Antibody Fv variants against a DUF370 protein

The target is a DUF370 domain-containing protein from Chloroflexota.

Target sequence: MQIVIIGEYEVSYDAAGEPALIIHHVVRGYDAAGFDAATAAELGALLAVRQKRIRELGSYRAVFGAGGDVTLYTATNQRAVYLTSEQAARLATLLTATS

Starting Fv, numbered sequentially along each chain: VH: EVQLVESGGGLVQPGGSLRLSCAASGFTLDGNLINWVRQAPGKGLEWVGEILILQNRVTTHYAESVKGRFTISRDDSKNSLYLQMNSLKTEDTAVYYCARQTVRLRYLPRPGDYEAPWGQGTTVTVSS VL: DIVMTQTPLSLSVTPGQPASISCKSSQSLEPFNAPDSLNWVLQKPGQSPQRLIYEVSKRDSGVPDRFSGSGSGTDFTLKISRVEAEDVGVYYCMQHKDLPTFGQGTKLEIK

Folding the sequences together gives this model.
């Protein structure tokens, strides 16, 4: 299991986990998002491309900015996660890394 | 004992600048979330902004009413935070408090204490 | 922004009697897999604010058990089972699910 602090989130990744990726909001004290391993890999690939787009990832709608930032929205259009370009790049590194 | 002490308040003209300090004692700033909250005369509490320090990385957020004019920063050598206030308006007149809020981690050890102290406040008056 | 609405805004209570303060949010504070992000803060006359209750119902150290918080989603309540003279002041609810916001405050006075 890999654990890293990215911005205001404690991010954990375990390819064998269910969910594999957990994005935990350290200020608000809840799991803001979770993804299975396949969806987490797709997220990592999309973050690495750094193109403006909108994608459904699991139960979340991901909005990728042209500048490399990303916002994840819940099914009820609540903003669950926001990462700046730098933070999104750190998440991409975590999700695309091989050990 | 865990404490926060604000200072630097005063009288300033509209359009002026002022820097407030928040000195922490009994704990280190790393691992903690500190809020700035203000209270205009005879009014309720209004959140101004926050600074989160984890693993020597800083994240800040600001209320829309002060974004672009106010900046929170830290000085680790003095275990202190600053609120730099620029382009001050009469509606910025208030007592300014700093207050600690604990962070909640899922896996990593909690970096801060359970206590959530507020400072005594420092008064800012923006008037011509 | 999430708007927090307190009722009543003013409350006058005979010592020894109960008091109840309501706080309603404009959006659900219910996060998945965590307690609602709602605190109660008391500002006594001439003093700085102090946190009383966090995570809806958890009392801070030194807060008497006559204070209790409850609620979920959009509706939250602070109750004082037996009001004492030292309880006078202004009570604020505060959410921190998003950028923090406070209710308008409820002034508690002794009749």
């Amino acid at each position: 299991m890999q654990i890293v602090i990215i911005g205001e989130y404690e991010v954990s990744y375990d390819a064998a986990g269910e969910p594999a990726l957990i994005i935990h909001h350290v200020v608000r004290g809840y799991d803001a998002a979770g993804f299975d391993a396949a969806t987490a890999a797709e997220l990592g690939a999309l973050l690495a491309v750094r193109q403006k787009r909108i994608r459904e990832l699991g139960s979340y709608r991901a909005v990728f900015g042209a500048g490399g930032d990303v916002t994840l929205y819940t099914a009820t259009n609540q903003r669950a996660v926001y990462l700046t370009s730098e933070q999104a790049a750190r998440l991409a590194t975590l999700l695309t890394a091989t050990s | 004992e865990v404490q926060l002490v604000e200072s630097g308040g005063g009288l300033v003209q509209p359009g002026g600048s002022l820097r407030l300090s928040c000195a922490a004692s009994g704990f280190t700033l790393d691992g903690n979330l500190i809020n700035w909250v203000r209270q205009a005369p005879g009014k309720g509490l209004e959140w101004v902004g926050e600074i989160l320090i984890l693993q020597n990385r800083v994240t800040t957020h600001y209320a829309e009413s002060v974004k672009g004019r106010f900046t929170i920063s830290r000085d680790d050598s003095k275990n202190s935070l600053y609120l730099q206030m620029n382009s001050l308006k009469t509606e910025d007149t208030a007592v300014y408090y700093c207050a600690r809020q604990t962070v909640r981690l899922r896996y990593l050890p909690r970096p801060g204490d359970y206590e959530a102290p507020w400072g005594q406040g420092t008064t800012v008056t923006v008037s011509s | 922004d999430i708007v927090m609405t307190q009722t009543p805004l003013s409350l006058s209570v005979t010592p020894g009697q109960p008091a109840s303060i309501s706080c309603k949010s404009s959006q659900s504070l219910e996060p998945f897999n965590a307690p609602d992000s709602l605190n109660w803060v008391l500002q006594k006359p001439g003093q700085s604010p102090q946190r009383l209750i966090y995570e809806v119902s958890k009392r801070d150290s030194g807060v008497p058990d006559r204070f209790s918080g409850s609620g979920s989603g959009t509706d939250f309540t602070l109750k004082i089972s037996r009001v004492e003279a030292e309880d006078v002041g202004v009570y604020y609810c505060m959410q921190h699910k998003d950028l923090p916001t406070f209710g308008q405050g409820t002034k508690l006075e002794i009749k």

All structures here are computer models, and the binding outcomes drawn from them are predicted rather than measured.

1. Problem: With the starting Fv as the reference, what does light-chain K97→L in CDR-L3 do? Solution: Predicted binding is essentially unchanged, so the reference stays. Lysine only grazes target R28, Y30 and Q78. Leucine rests against Y30 and hydrogen-bonds to R28 through its backbone, but these contacts bring no evident benefit.

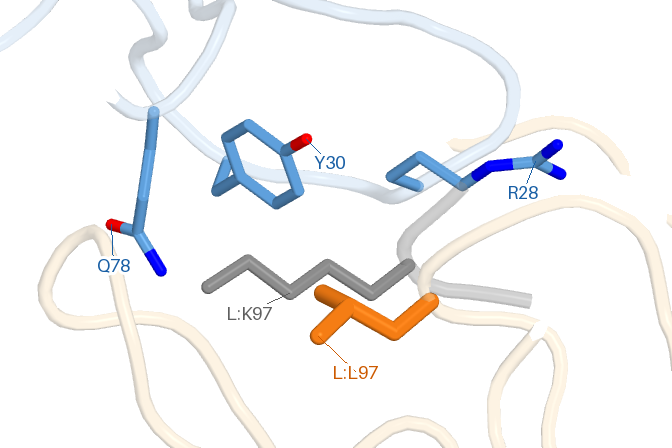
Light-chain K97→L is shown by target R28, Y30 and Q78, with the old side chain gray, the new one orange and target residues blue. Each close-up shows one of several predicted models, with close polar atoms joined by dashes; the text counts only contacts that most of the models share.

2. Problem: How do heavy-chain L54→A, R104→D and L108→Y fare together? Solution: Predicted binding is greatly reduced. In the reference, both leucines touch target I5, while R104 hydrogen-bonds with target H24, V26 and R28. The variant cannot be placed reliably, so its contacts offer no explanation.

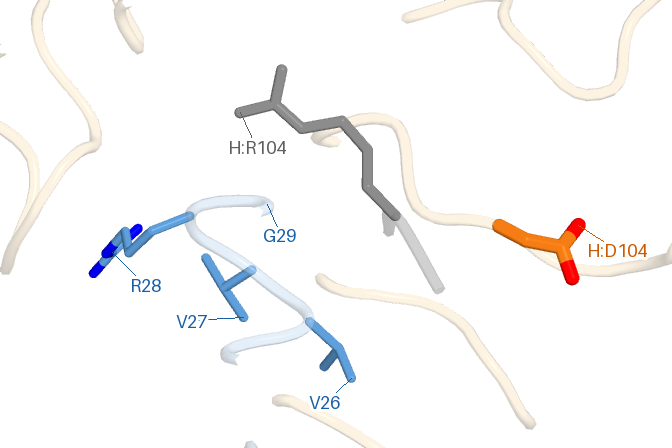
Heavy-chain R104→D is overlaid on the reference pose beside target V26, V27, R28 and G29.

3. Problem: What follows from light-chain S37→P in CDR-L1? Solution: The variant is expected to be a stronger binder and becomes the reference. Serine's hydrogen bond to the target R28 backbone disappears, and proline makes no lasting contact. Heavy-chain contacts also shift, with T59 now meeting target E8. Proline may favor a useful loop shape, though the contacts alone do not explain the gain.

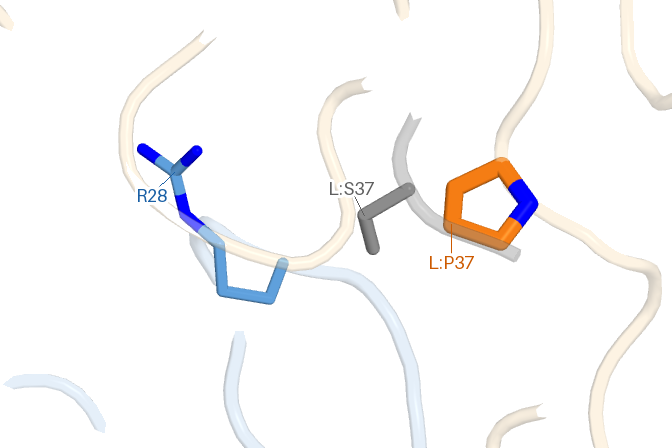
Light-chain S37→P appears beside target R28.

4. Problem: What about light-chain P31→A in the same loop? Solution: Predicted binding is about the same, and the reference keeps proline. Both residues lie against target Y30, suggesting that a small side chain suffices.

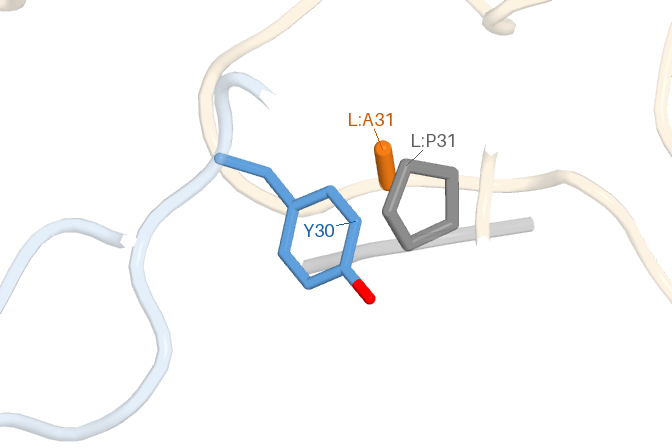
Light-chain P31→A appears beside target Y30.

5. Problem: What happens with heavy-chain R106→K and L108→D plus light-chain P100→A? Solution: The combination is predicted to diminish binding. Lysine keeps the salt bridge to target D31 but loses packing against I22. Aspartate gives up leucine's contacts with target I3 and I5 and sits near the like-charged E10, a plausible penalty. Alanine loses only a glancing contact with target R28. No single change can be blamed.

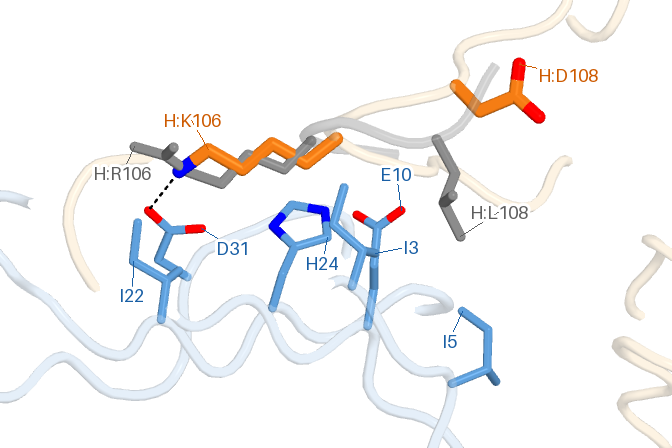
Heavy-chain R106→K and L108→D are drawn with target I3, I5, E10, I22, H24 and D31.

6. Problem: What is the effect of heavy-chain L54→V, T59→R and R104→Q? Solution: This variant is expected to be a much weaker binder. The original residues contact target I5 and V26, E8, and H24, respectively. No trustworthy arrangement emerges for the new complex, leaving the cause unresolved.

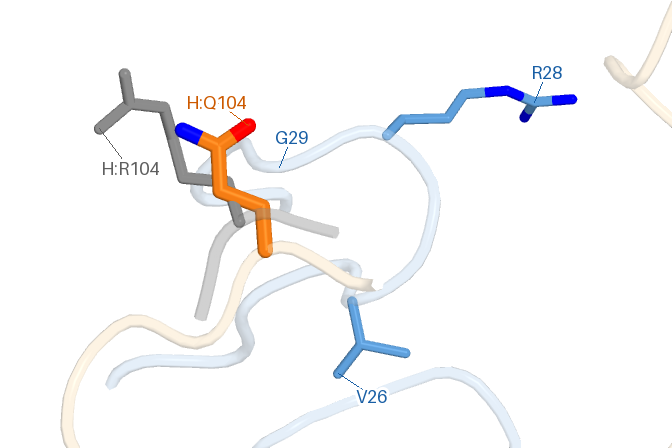
Heavy-chain R104→Q is shown with target V26, R28 and G29.

7. Problem: How does light-chain P31→L compare with the reference? Solution: Predicted binding is reduced. Leucine still meets target Y30, but light-chain A34 loses its packing there and K97 its backbone hydrogen bond. Since alanine is tolerated, leucine's bulk may be displacing its neighbors.

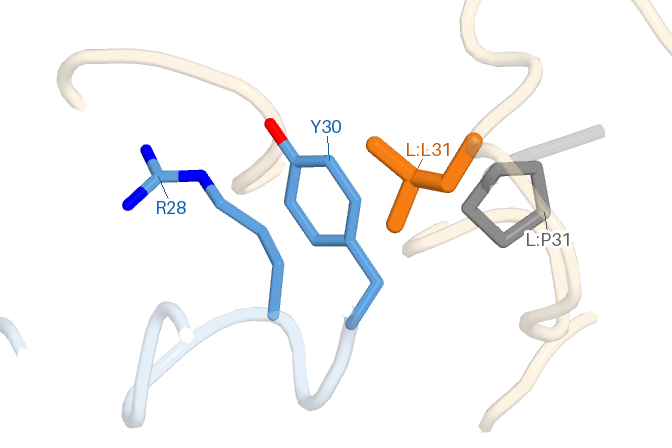
Light-chain P31→L appears with target R28 and Y30.

8. Problem: What comes of heavy-chain R57→E and Y114→G with light-chain P31→A? Solution: Predicted binding is improved, and all three enter the reference. In CDR-H2, arginine sits near the like-charged R90 of a target helix. Glutamate instead forms a salt bridge with R90 and hydrogen bonds to target Q87 and the G7 backbone. Position 114 makes no stable contact either way, and alanine still touches target Y30. Charge matching is the likeliest explanation, although R57→E is not tested alone.

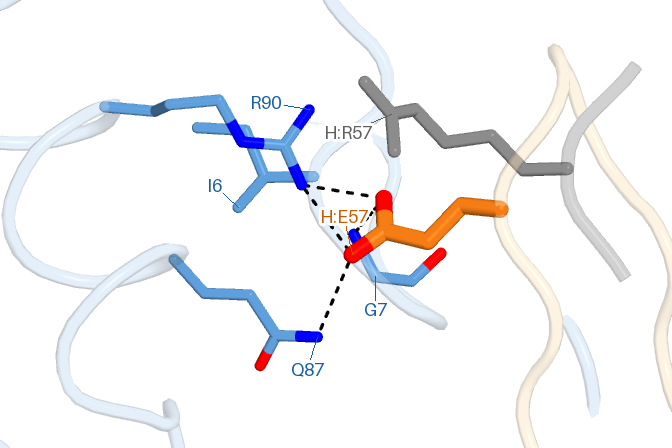
Heavy-chain R57→E is drawn with target I6, G7, Q87 and R90.

9. Problem: How do heavy-chain Q55→G and Y107→L with light-chain D36→H perform? Solution: They are predicted to destabilize the complex severely. Glycine loses glutamine's contact with target I5. Tyrosine spans target M1, I3, S12 and I22, whereas leucine covers only I3, keeping the backbone bond to E10. Neither residue at position 36 engages the target steadily. The smaller packed surface may account for the loss.

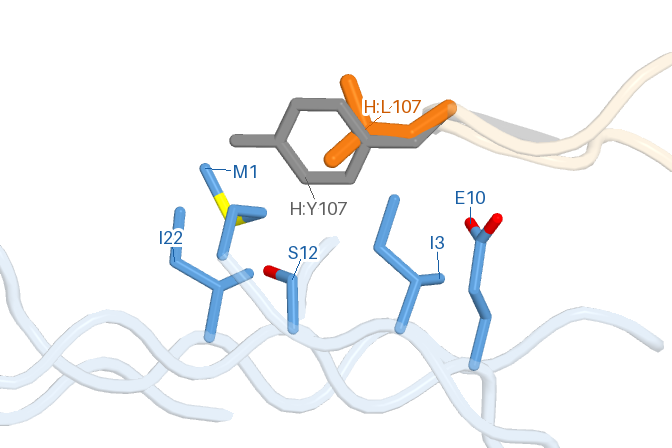
Heavy-chain Y107→L is shown with target M1, I3, E10, S12 and I22.

10. Problem: What does heavy-chain R106→F in CDR-H3 do? Solution: A weaker binder is expected. Phenylalanine retains the backbone bond to target E10 and packing against H24, but loses I22 and the salt bridge to D31. This site appears to suit a long, positively charged side chain.

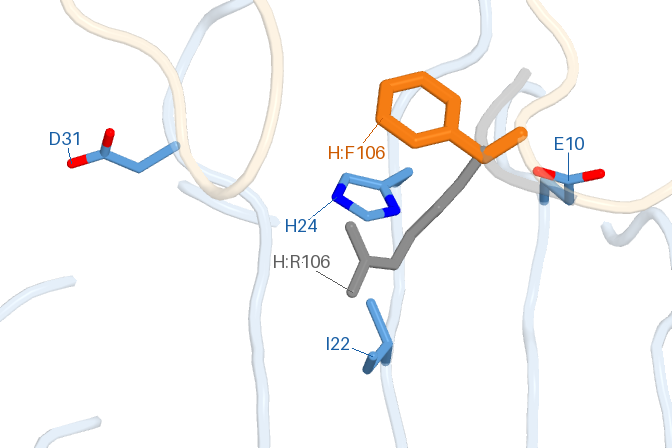
Heavy-chain R106→F appears with target E10, I22, H24 and D31.

11. Problem: What does heavy-chain R104→F in the same loop do? Solution: It is predicted to boost binding and joins the reference. Phenylalanine preserves arginine's backbone bond to target H24 and contact with G29. It adds packing against target V26 and R28 and a backbone-to-backbone hydrogen bond with V26. The flat ring probably fits this target loop more snugly than flexible arginine.

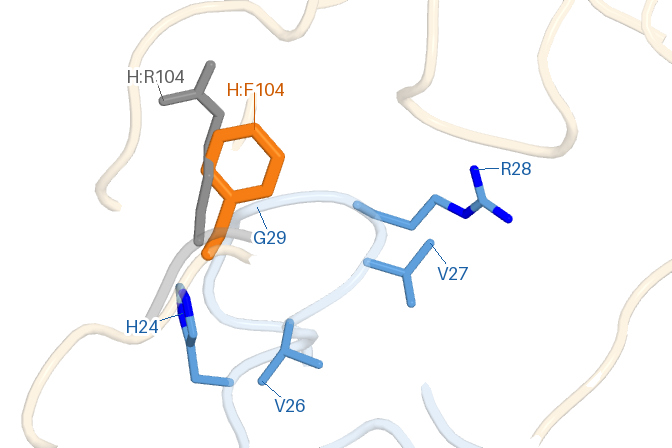
Heavy-chain R104→F is drawn with target H24 and V26 through G29.

12. Problem: What results from heavy-chain F104→D and L105→I with light-chain F32→L? Solution: Predicted binding is sharply reduced. Aspartate keeps the backbone bonds but loses packing against target V26 and R28. Isoleucine retains target V26 but loses E10, while light-chain L32 preserves the contacts with target D31. Lost packing and the cost of partly burying a charge could both contribute.

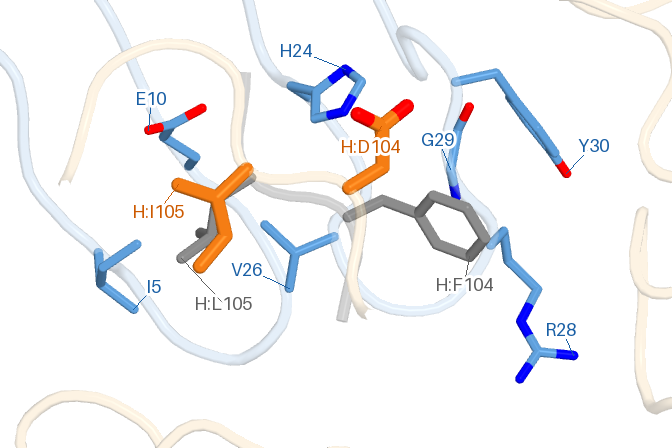
Heavy-chain F104→D and L105→I appear with target residues including E10, H24, V26 and R28.

13. Problem: How does heavy-chain L33→M in CDR-H1 fare? Solution: It is predicted to diminish binding. Leucine sits against target V27, which methionine only brushes. Both are hydrophobic, so leucine's branched shape seems to matter.

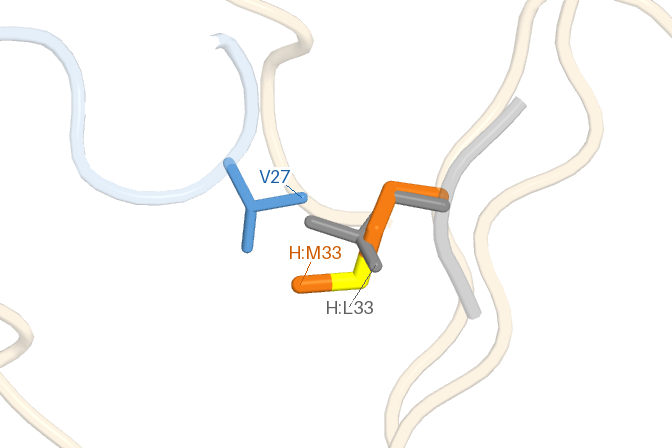
Heavy-chain L33→M is shown beside target V27.

14. Problem: What happens with heavy-chain E57→R and Y107→F plus light-chain A31→L? Solution: The variant is expected to be a far weaker binder. Arginine gains a salt bridge to target E86, but faces R90 again and forfeits the bonds to G7 and Q87. Phenylalanine trades target M1 for I22. Leucine still touches target Y30, though it is unfavorable alone in variant 7. Repulsion and crowding may combine here.

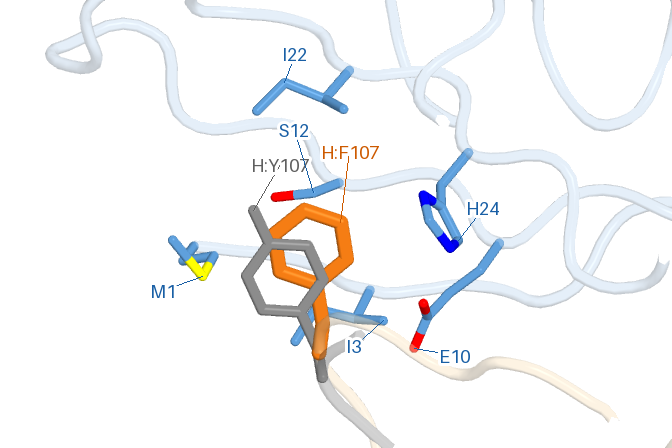
Heavy-chain Y107→F is drawn with target M1, I3, E10, S12, I22 and H24.

15. Problem: What follows from heavy-chain L52→F, F104→R and Y107→T? Solution: Together they are predicted to destabilize the complex greatly. Position 52 exchanges target E8 for V26, arginine loses the ring's packing against target V26 and R28, and threonine packs against target I3 alone. Undoing variant 11 probably explains part of the decline, and shrinking position 107 may add to it.

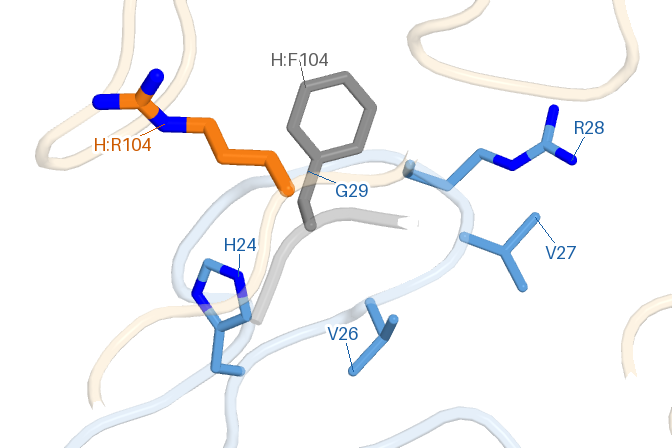
Heavy-chain F104→R appears with target H24 and V26 through G29.

16. Problem: How do heavy-chain V103→W and L108→N with light-chain F32→I compare? Solution: Predicted binding is much reduced. Tryptophan maintains contact with target V26, as isoleucine does with target D31. Asparagine, however, loses leucine's packing against target I3 and I5 and its backbone bond to E10. Heavy-chain E57 also loses hydrogen bonds. A polar residue plausibly suits the isoleucine patch poorly, though its effect is not isolated.

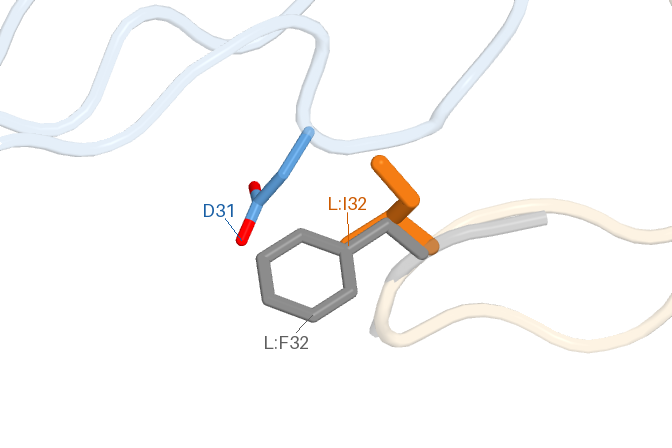
Light-chain F32→I is shown beside target D31.

The best design overall is variant 11, expected to be a much stronger binder than the starting Fv. It carries heavy-chain R57→E, R104→F and Y114→G with light-chain P31→A and S37→P.

Final sequence: VH: EVQLVESGGGLVQPGGSLRLSCAASGFTLDGNLINWVRQAPGKGLEWVGEILILQNEVTTHYAESVKGRFTISRDDSKNSLYLQMNSLKTEDTAVYYCARQTVFLRYLPRPGDGEAPWGQGTTVTVSS VL: DIVMTQTPLSLSVTPGQPASISCKSSQSLEAFNAPDPLNWVLQKPGQSPQRLIYEVSKRDSGVPDRFSGSGSGTDFTLKISRVEAEDVGVYYCMQHKDLPTFGQGTKLEIK

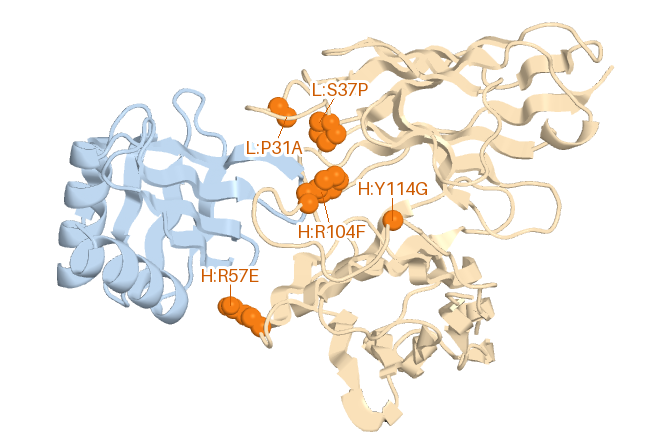
The whole final complex shows the target in pale blue and the binder in pale orange, with side chains that differ from the start as orange spheres.

What does this target want from a binder? The predictions favor a heavy-chain CDR-H3 whose backbone hydrogen-bonds to target E10, H24 and V26. Single changes support aromatic F104 against the target's V26 to G29 loop and positive R106 beside target D31. Combined changes suggest keeping broad Y107 and hydrophobic L108 over the target strand bearing I3 and I5.

Around that core, the models favor branched heavy-chain L33 against target V27 and, less certainly, acidic heavy-chain E57 opposite target R90. In the light chain, they favor proline at 37 and alanine or proline at 31. They argue against leucine at light-chain 31 and, on the evidence of combined changes, against a positive charge at heavy-chain 57, smaller polar residues at 104 or 108, and loss of the ring at 107.